# A nanobody against a nuclear transport factor 2 family protein

The target was a nuclear transport factor 2 family protein from a Gemmatimonadota bacterium, possibly a single domain of it: MSGPLSKGQVMPNITVKPDCKNAPKKALLRDFISAFTHADIEGVLSPMSDDIVWNLVGDSVIEGKDNVRALLEAMKGAGTSDLVIESIITHGREASVNGVIRSNSGQAHAFCDVVQFTSAASMKIKTMTSYSIALDDE

The starting binder was a nanobody (VHH): QVQLVESGGALVQPGGSLRLSCAASGFPIHLLNSRWYRQAPGKEREWVAGMRNVDGSASYEDSVKGRFTISRDDARNTVYLQMNSLKPEDTAVYYCNVGKTLGYWGQGTQVTVSS

Residues are numbered sequentially along each chain, rather than by an antibody scheme. The site on the target comprised strand residues L56 and D59 through E63, loop residue G58, and a helical face bearing N67, A70, L71, A74 and M75. The nanobody's CDR1 spanned strand and helix, CDR2 lay by target V61 and E63, and CDR3 hydrogen-bonded to target D59.

All structures were computed, and effects on binding were judged by a model's score for the interface rather than by experiment. Each mutant was compared with the parent sequence, meaning the best design up to that point.

1. The mutant combining L32I in CDR1 with K100S and L102Y in CDR3 was inferior by the score and was set aside. I32 kept the leucine's contact with target L71 but not with S60. S100 hydrogen-bonded to target D59, as the lysine backbone had, while Y102 exchanged a backbone bond to D59 for packing on target H109. Binder N33 also lost its hold on target S60, though it gained a backbone bond to D59. A looser fit along the strand may have been responsible, but no single substitution could be blamed.

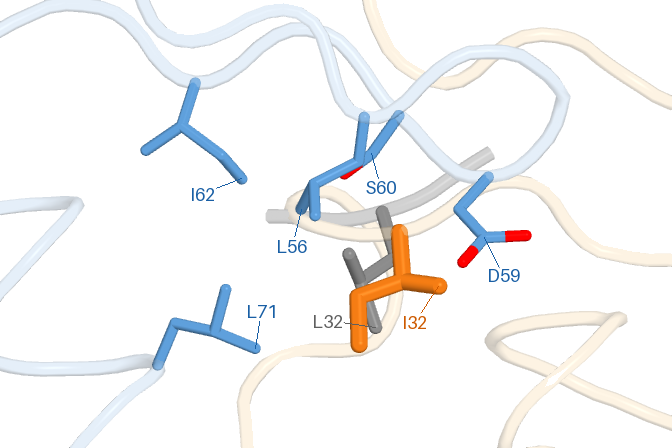
L32I beside target D59, S60, I62 and L71, with the old side chain gray, the new one orange and target residues blue. Each close-up shows one of several predicted models, with close polar atoms joined by dashes; the text counts only contacts that most of the models share.

2. S34A, in CDR1, left predicted binding essentially unchanged and was not kept. Neither serine nor alanine made steady contact with the target, so the hydroxyl was apparently of little use to the interface.

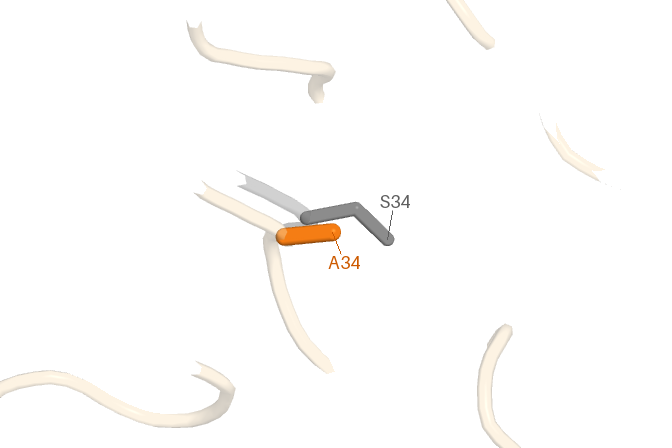
S34A, with no target residue near enough to be drawn.

3. With L31V in CDR1, the nanobody was predicted to bind more tightly, and this mutant became the parent sequence. Leucine had rested on target N67 and A70. Valine kept N67 and reached I62, while binder P28 took over the contact with A70. The shorter side chain probably let the loop settle between strand and helix, even though binder L102 lost its backbone bond to target D59.

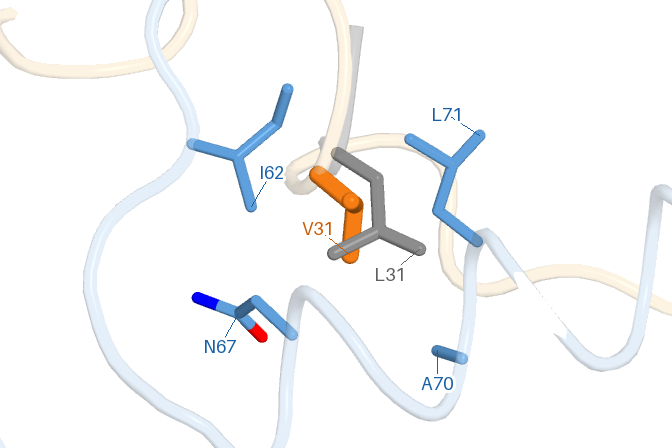
L31V with target I62, N67, A70 and L71.

4. H30L, also in CDR1, was predicted to diminish binding and was dropped. Histidine had only grazed target N67, and leucine found no steady partner. So small a change in contacts did not explain the result.

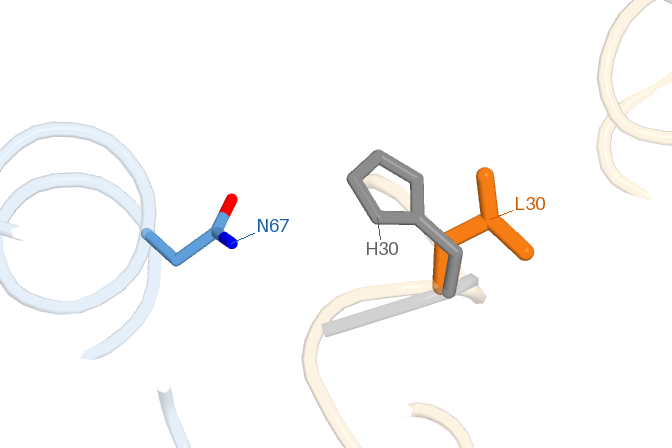
H30L near target N67.

5. The CDR3 substitution T101I proved superior by the score and was carried forward. Threonine had hydrogen-bonded to target D59 through both backbone and side chain. Isoleucine preserved the backbone bond and packed against D59 instead. The hydroxyl thus seemed dispensable, and a larger nonpolar branch may have covered the surface better.

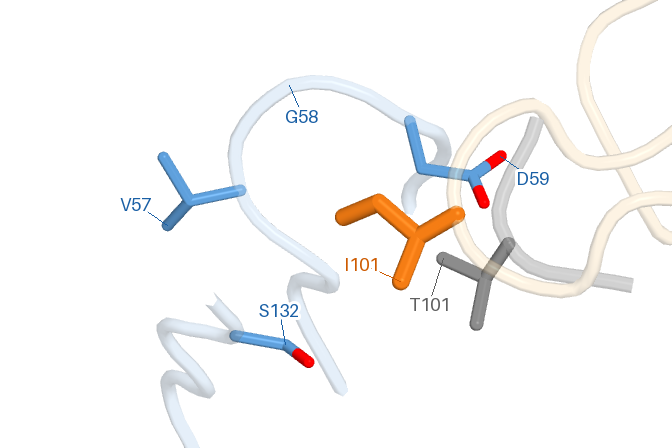
T101I with target V57, G58, D59 and S132.

6. V54Q, in CDR2, made no appreciable difference to the score, so the parent sequence stood. Glutamine packed on target V61 and E63 as valine had, and added a hydrogen bond to E63. Such a bond may do little more than replace bonds to water.

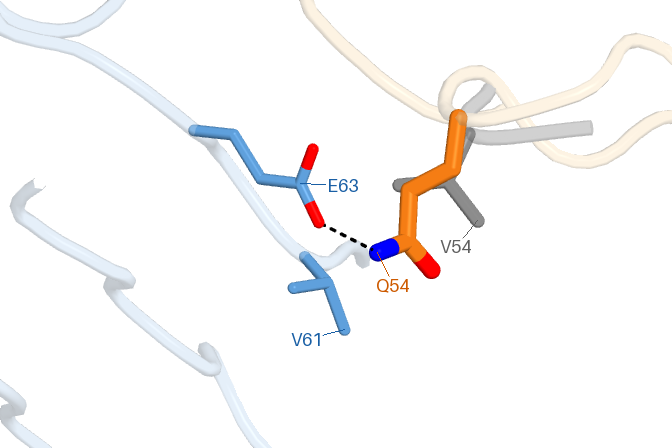
V54Q against target V61 and E63.

7. The CDR3 mutant K100R was predicted to bind about as well as the parent sequence and was not adopted. Both residues bonded to target D59 through the backbone, which presumably made the choice between the cationic side chains unimportant.

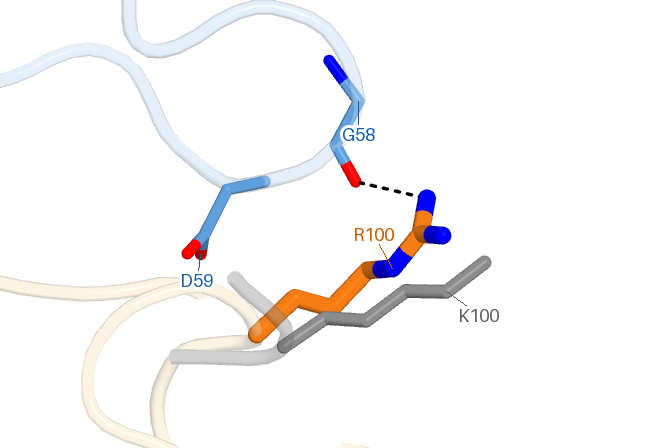
K100R beside target G58 and D59.

8. Y104W, in CDR3, was predicted to boost binding and entered the parent sequence. Tyrosine had packed on target A74 and hydrogen-bonded to its backbone, whereas tryptophan kept only the packing. Meanwhile binder L102 moved from target L71 to target W54 and L56 and regained its backbone bond to D59. The broader ring may have suited the nonpolar helix face and helped reseat the loop.

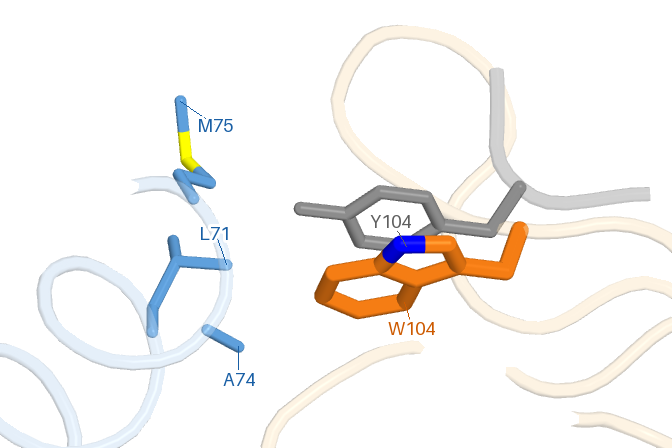
Y104W with target L71, A74 and M75.

9. Together, L32W and N33T in CDR1 and L102V in CDR3 were far inferior by the score, and none was retained. W32 still touched target L71 but lost the leucine's contacts with S60 and I62. T33 kept the asparagine's hydrogen bonds without its packing on target D59 and S60. V102 lay on target L71 and M75, giving up W54, L56 and the bond to D59. Binder F27 and P28 also lost helix contacts. The bulky tryptophan might have displaced CDR1, but its effect was not isolated.

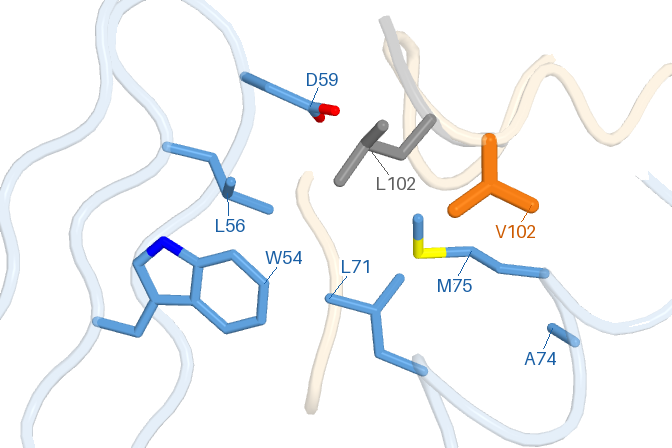
L102V with target W54, L56, D59, L71 and M75.

10. The CDR1 reversion V31L was predicted to bind more weakly, and valine stayed. Leucine again left target I62 for A70, which binder F27 and P28 then ceased to touch. The longer side chain appeared to compete with its own neighbors for the helix.

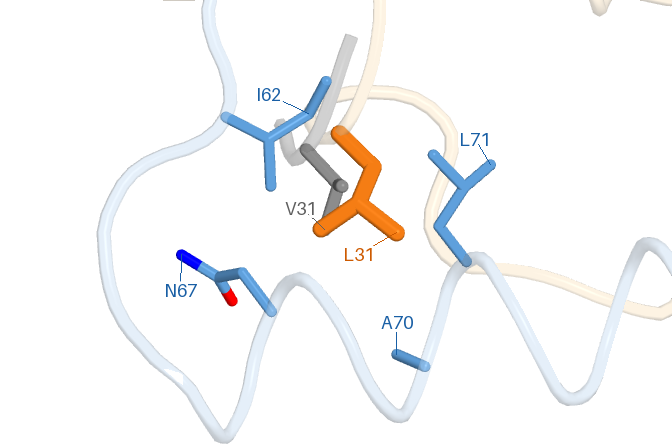
V31L with target I62, N67, A70 and L71.

11. A mutant carrying R35K in CDR1, N53G in CDR2 and L102G in CDR3 was superior by the score and became the parent sequence. R35 had formed a salt bridge with target D59 and bonds to the backbone of G58 and D59, and N53 had bonded to the backbone of target V61. Neither replacement made steady contact. G102 merely brushed target M75, without the leucine's packing or bond to D59. In return, binder K100 packed on target D59, I101 shifted from D59 to L56, and W104 reached M75. Smaller side chains may have allowed CDR3 to seat better, although the gain could be credited only to the set.

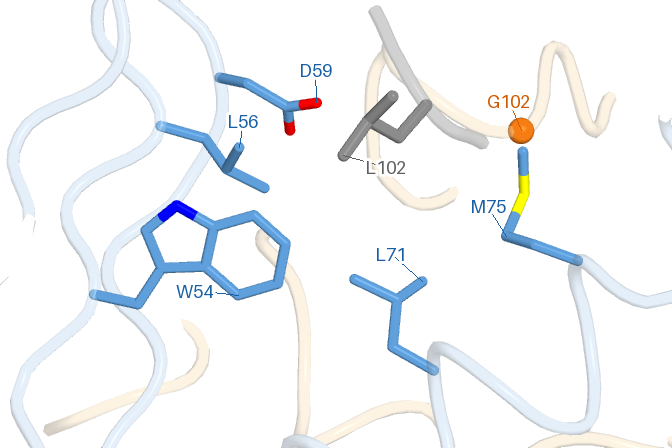
L102G with target W54, L56, D59, L71 and M75.

12. In this background, V31L was predicted to diminish binding sharply and was rejected. Leucine touched target N67, A70 and L71 but abandoned I62, and binder F27 lost A70. Reaching the strand at I62 again seemed to matter more than extra contact with the helix.

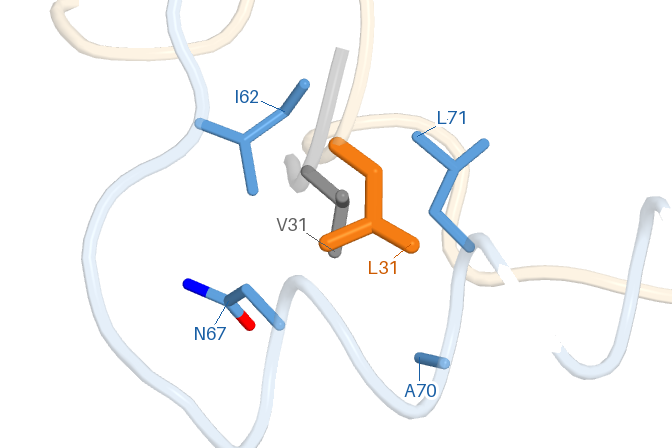
V31L among target I62, N67, A70 and L71.

13. L32T, in CDR1, gave a mutant predicted to bind much more weakly, and leucine was retained. Threonine kept the contact with target S60 but lost I62. Being shorter and more polar, it probably left this hydrophobic side chain poorly covered.

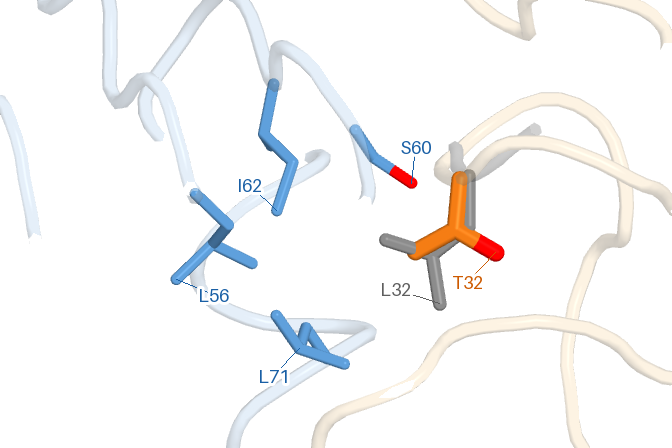
L32T with target L56, S60, I62 and L71.

14. The CDR3 mutant G99S was markedly inferior by the score and was discarded. Glycine had lain in faint contact with target D59 and S60. Serine hydrogen-bonded to D59, but binder K100 lost both its backbone bond and its packing there, and V31 lost target I62. Even a small side chain seemed to disturb the close approach to the strand.

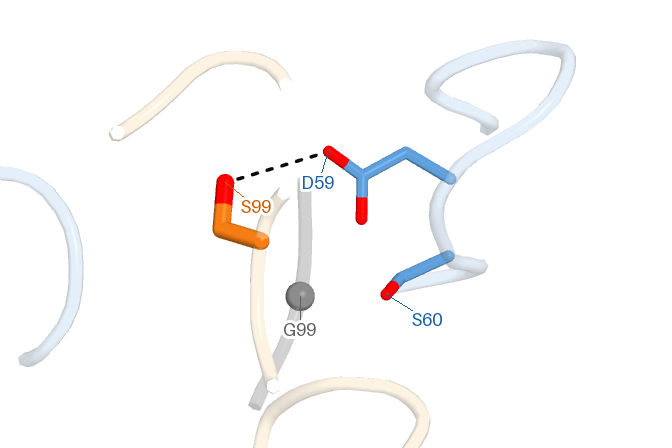
G99S beside target D59 and S60.

15. For F27A, in CDR1, a large loss of binding was predicted, so the parent sequence remained. The phenyl ring had covered target A70, L71 and A74, whereas alanine scarcely reached A74. Binder I101 also lost target L56 and its bond to D59, suggesting that the ring supported the interface beyond its own patch.

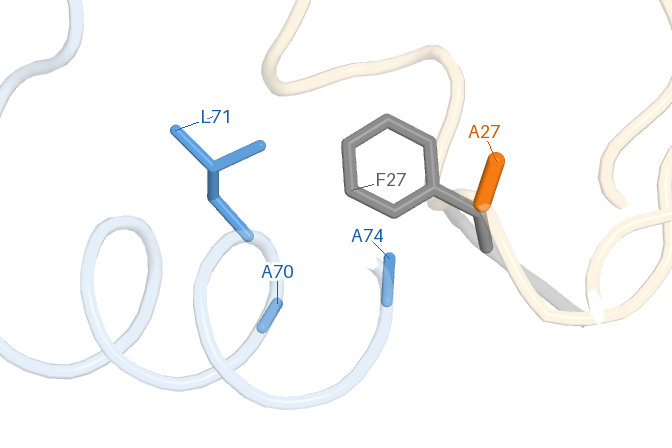
F27A against target A70, L71 and A74.

16. The CDR2 mutant V54I scored level with the parent sequence and was not taken up. Isoleucine packed on target V61 and E63 just as valine and glutamine had, consistent with a tolerant position.

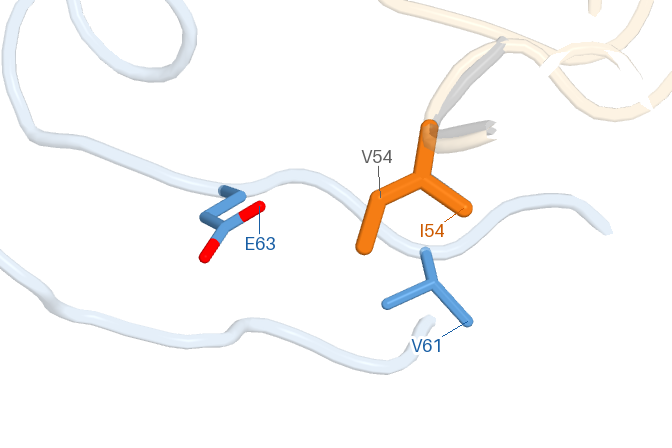
V54I against target V61 and E63.

17. G99Q, in CDR3, was predicted to weaken binding greatly and was not kept. Glutamine packed on target D59, which glycine had hardly touched, and binder K35 gained a salt bridge to that residue. As with serine, however, V31 lost target I62 and K100 lost its packing on D59. Binder I101 also left target L56. Both results pointed to a lack of room, or to a backbone shape that needed glycine.

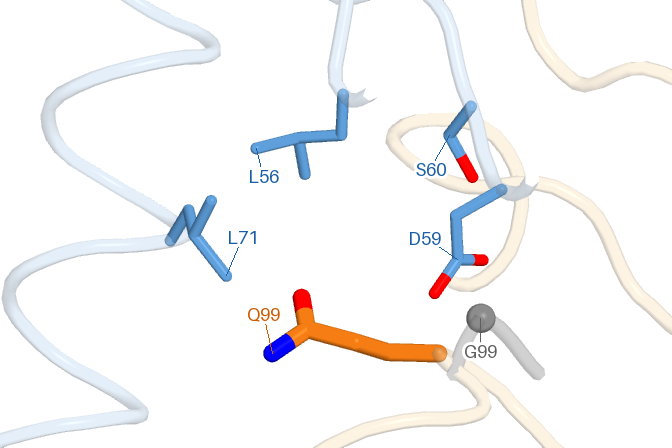
G99Q with target L56, D59, S60 and L71.

The best design carried L31V, R35K, N53G, T101I, L102G and Y104W. It was far superior to the start by the score, and its interface was predicted with confidence: QVQLVESGGALVQPGGSLRLSCAASGFPIHVLNSKWYRQAPGKEREWVAGMRGVDGSASYEDSVKGRFTISRDDARNTVYLQMNSLKPEDTAVYYCNVGKIGGWWGQGTQVTVSS

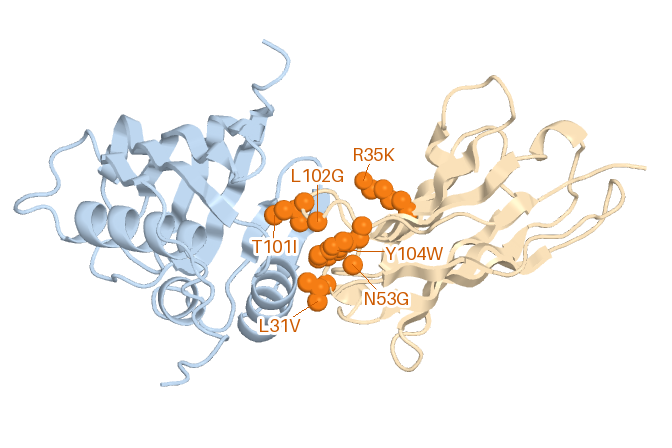
The final complex, with the target pale blue, the binder pale orange and side chains differing from the start as orange spheres.

The predictions favored a binder that laid nonpolar side chains across the target's helix and strand. On the helix, aromatic F27 covered target A70, L71 and A74, P28 met A70, and W104 covered A74 and M75. Compact V31 and aliphatic L32 shared target I62, and I101 packed on target L56. Polar recognition rested largely on backbone, with binder N33, K100 and I101 bonding to target D59 and S60, and glycine was preferred at binder position 99. Binder positions 34 and 54 tolerated the substitutions tried, and position 100 accepted lysine or arginine.

The predictions disfavored loss of the ring at binder position 27, leucine at 30 or 31, a short polar residue at 32, and either side chain tried at 99. Added hydrogen bonds or salt bridges to the target's acidic residues brought no predicted gain by their mere presence, and were best avoided when they came at the cost of the surrounding packing.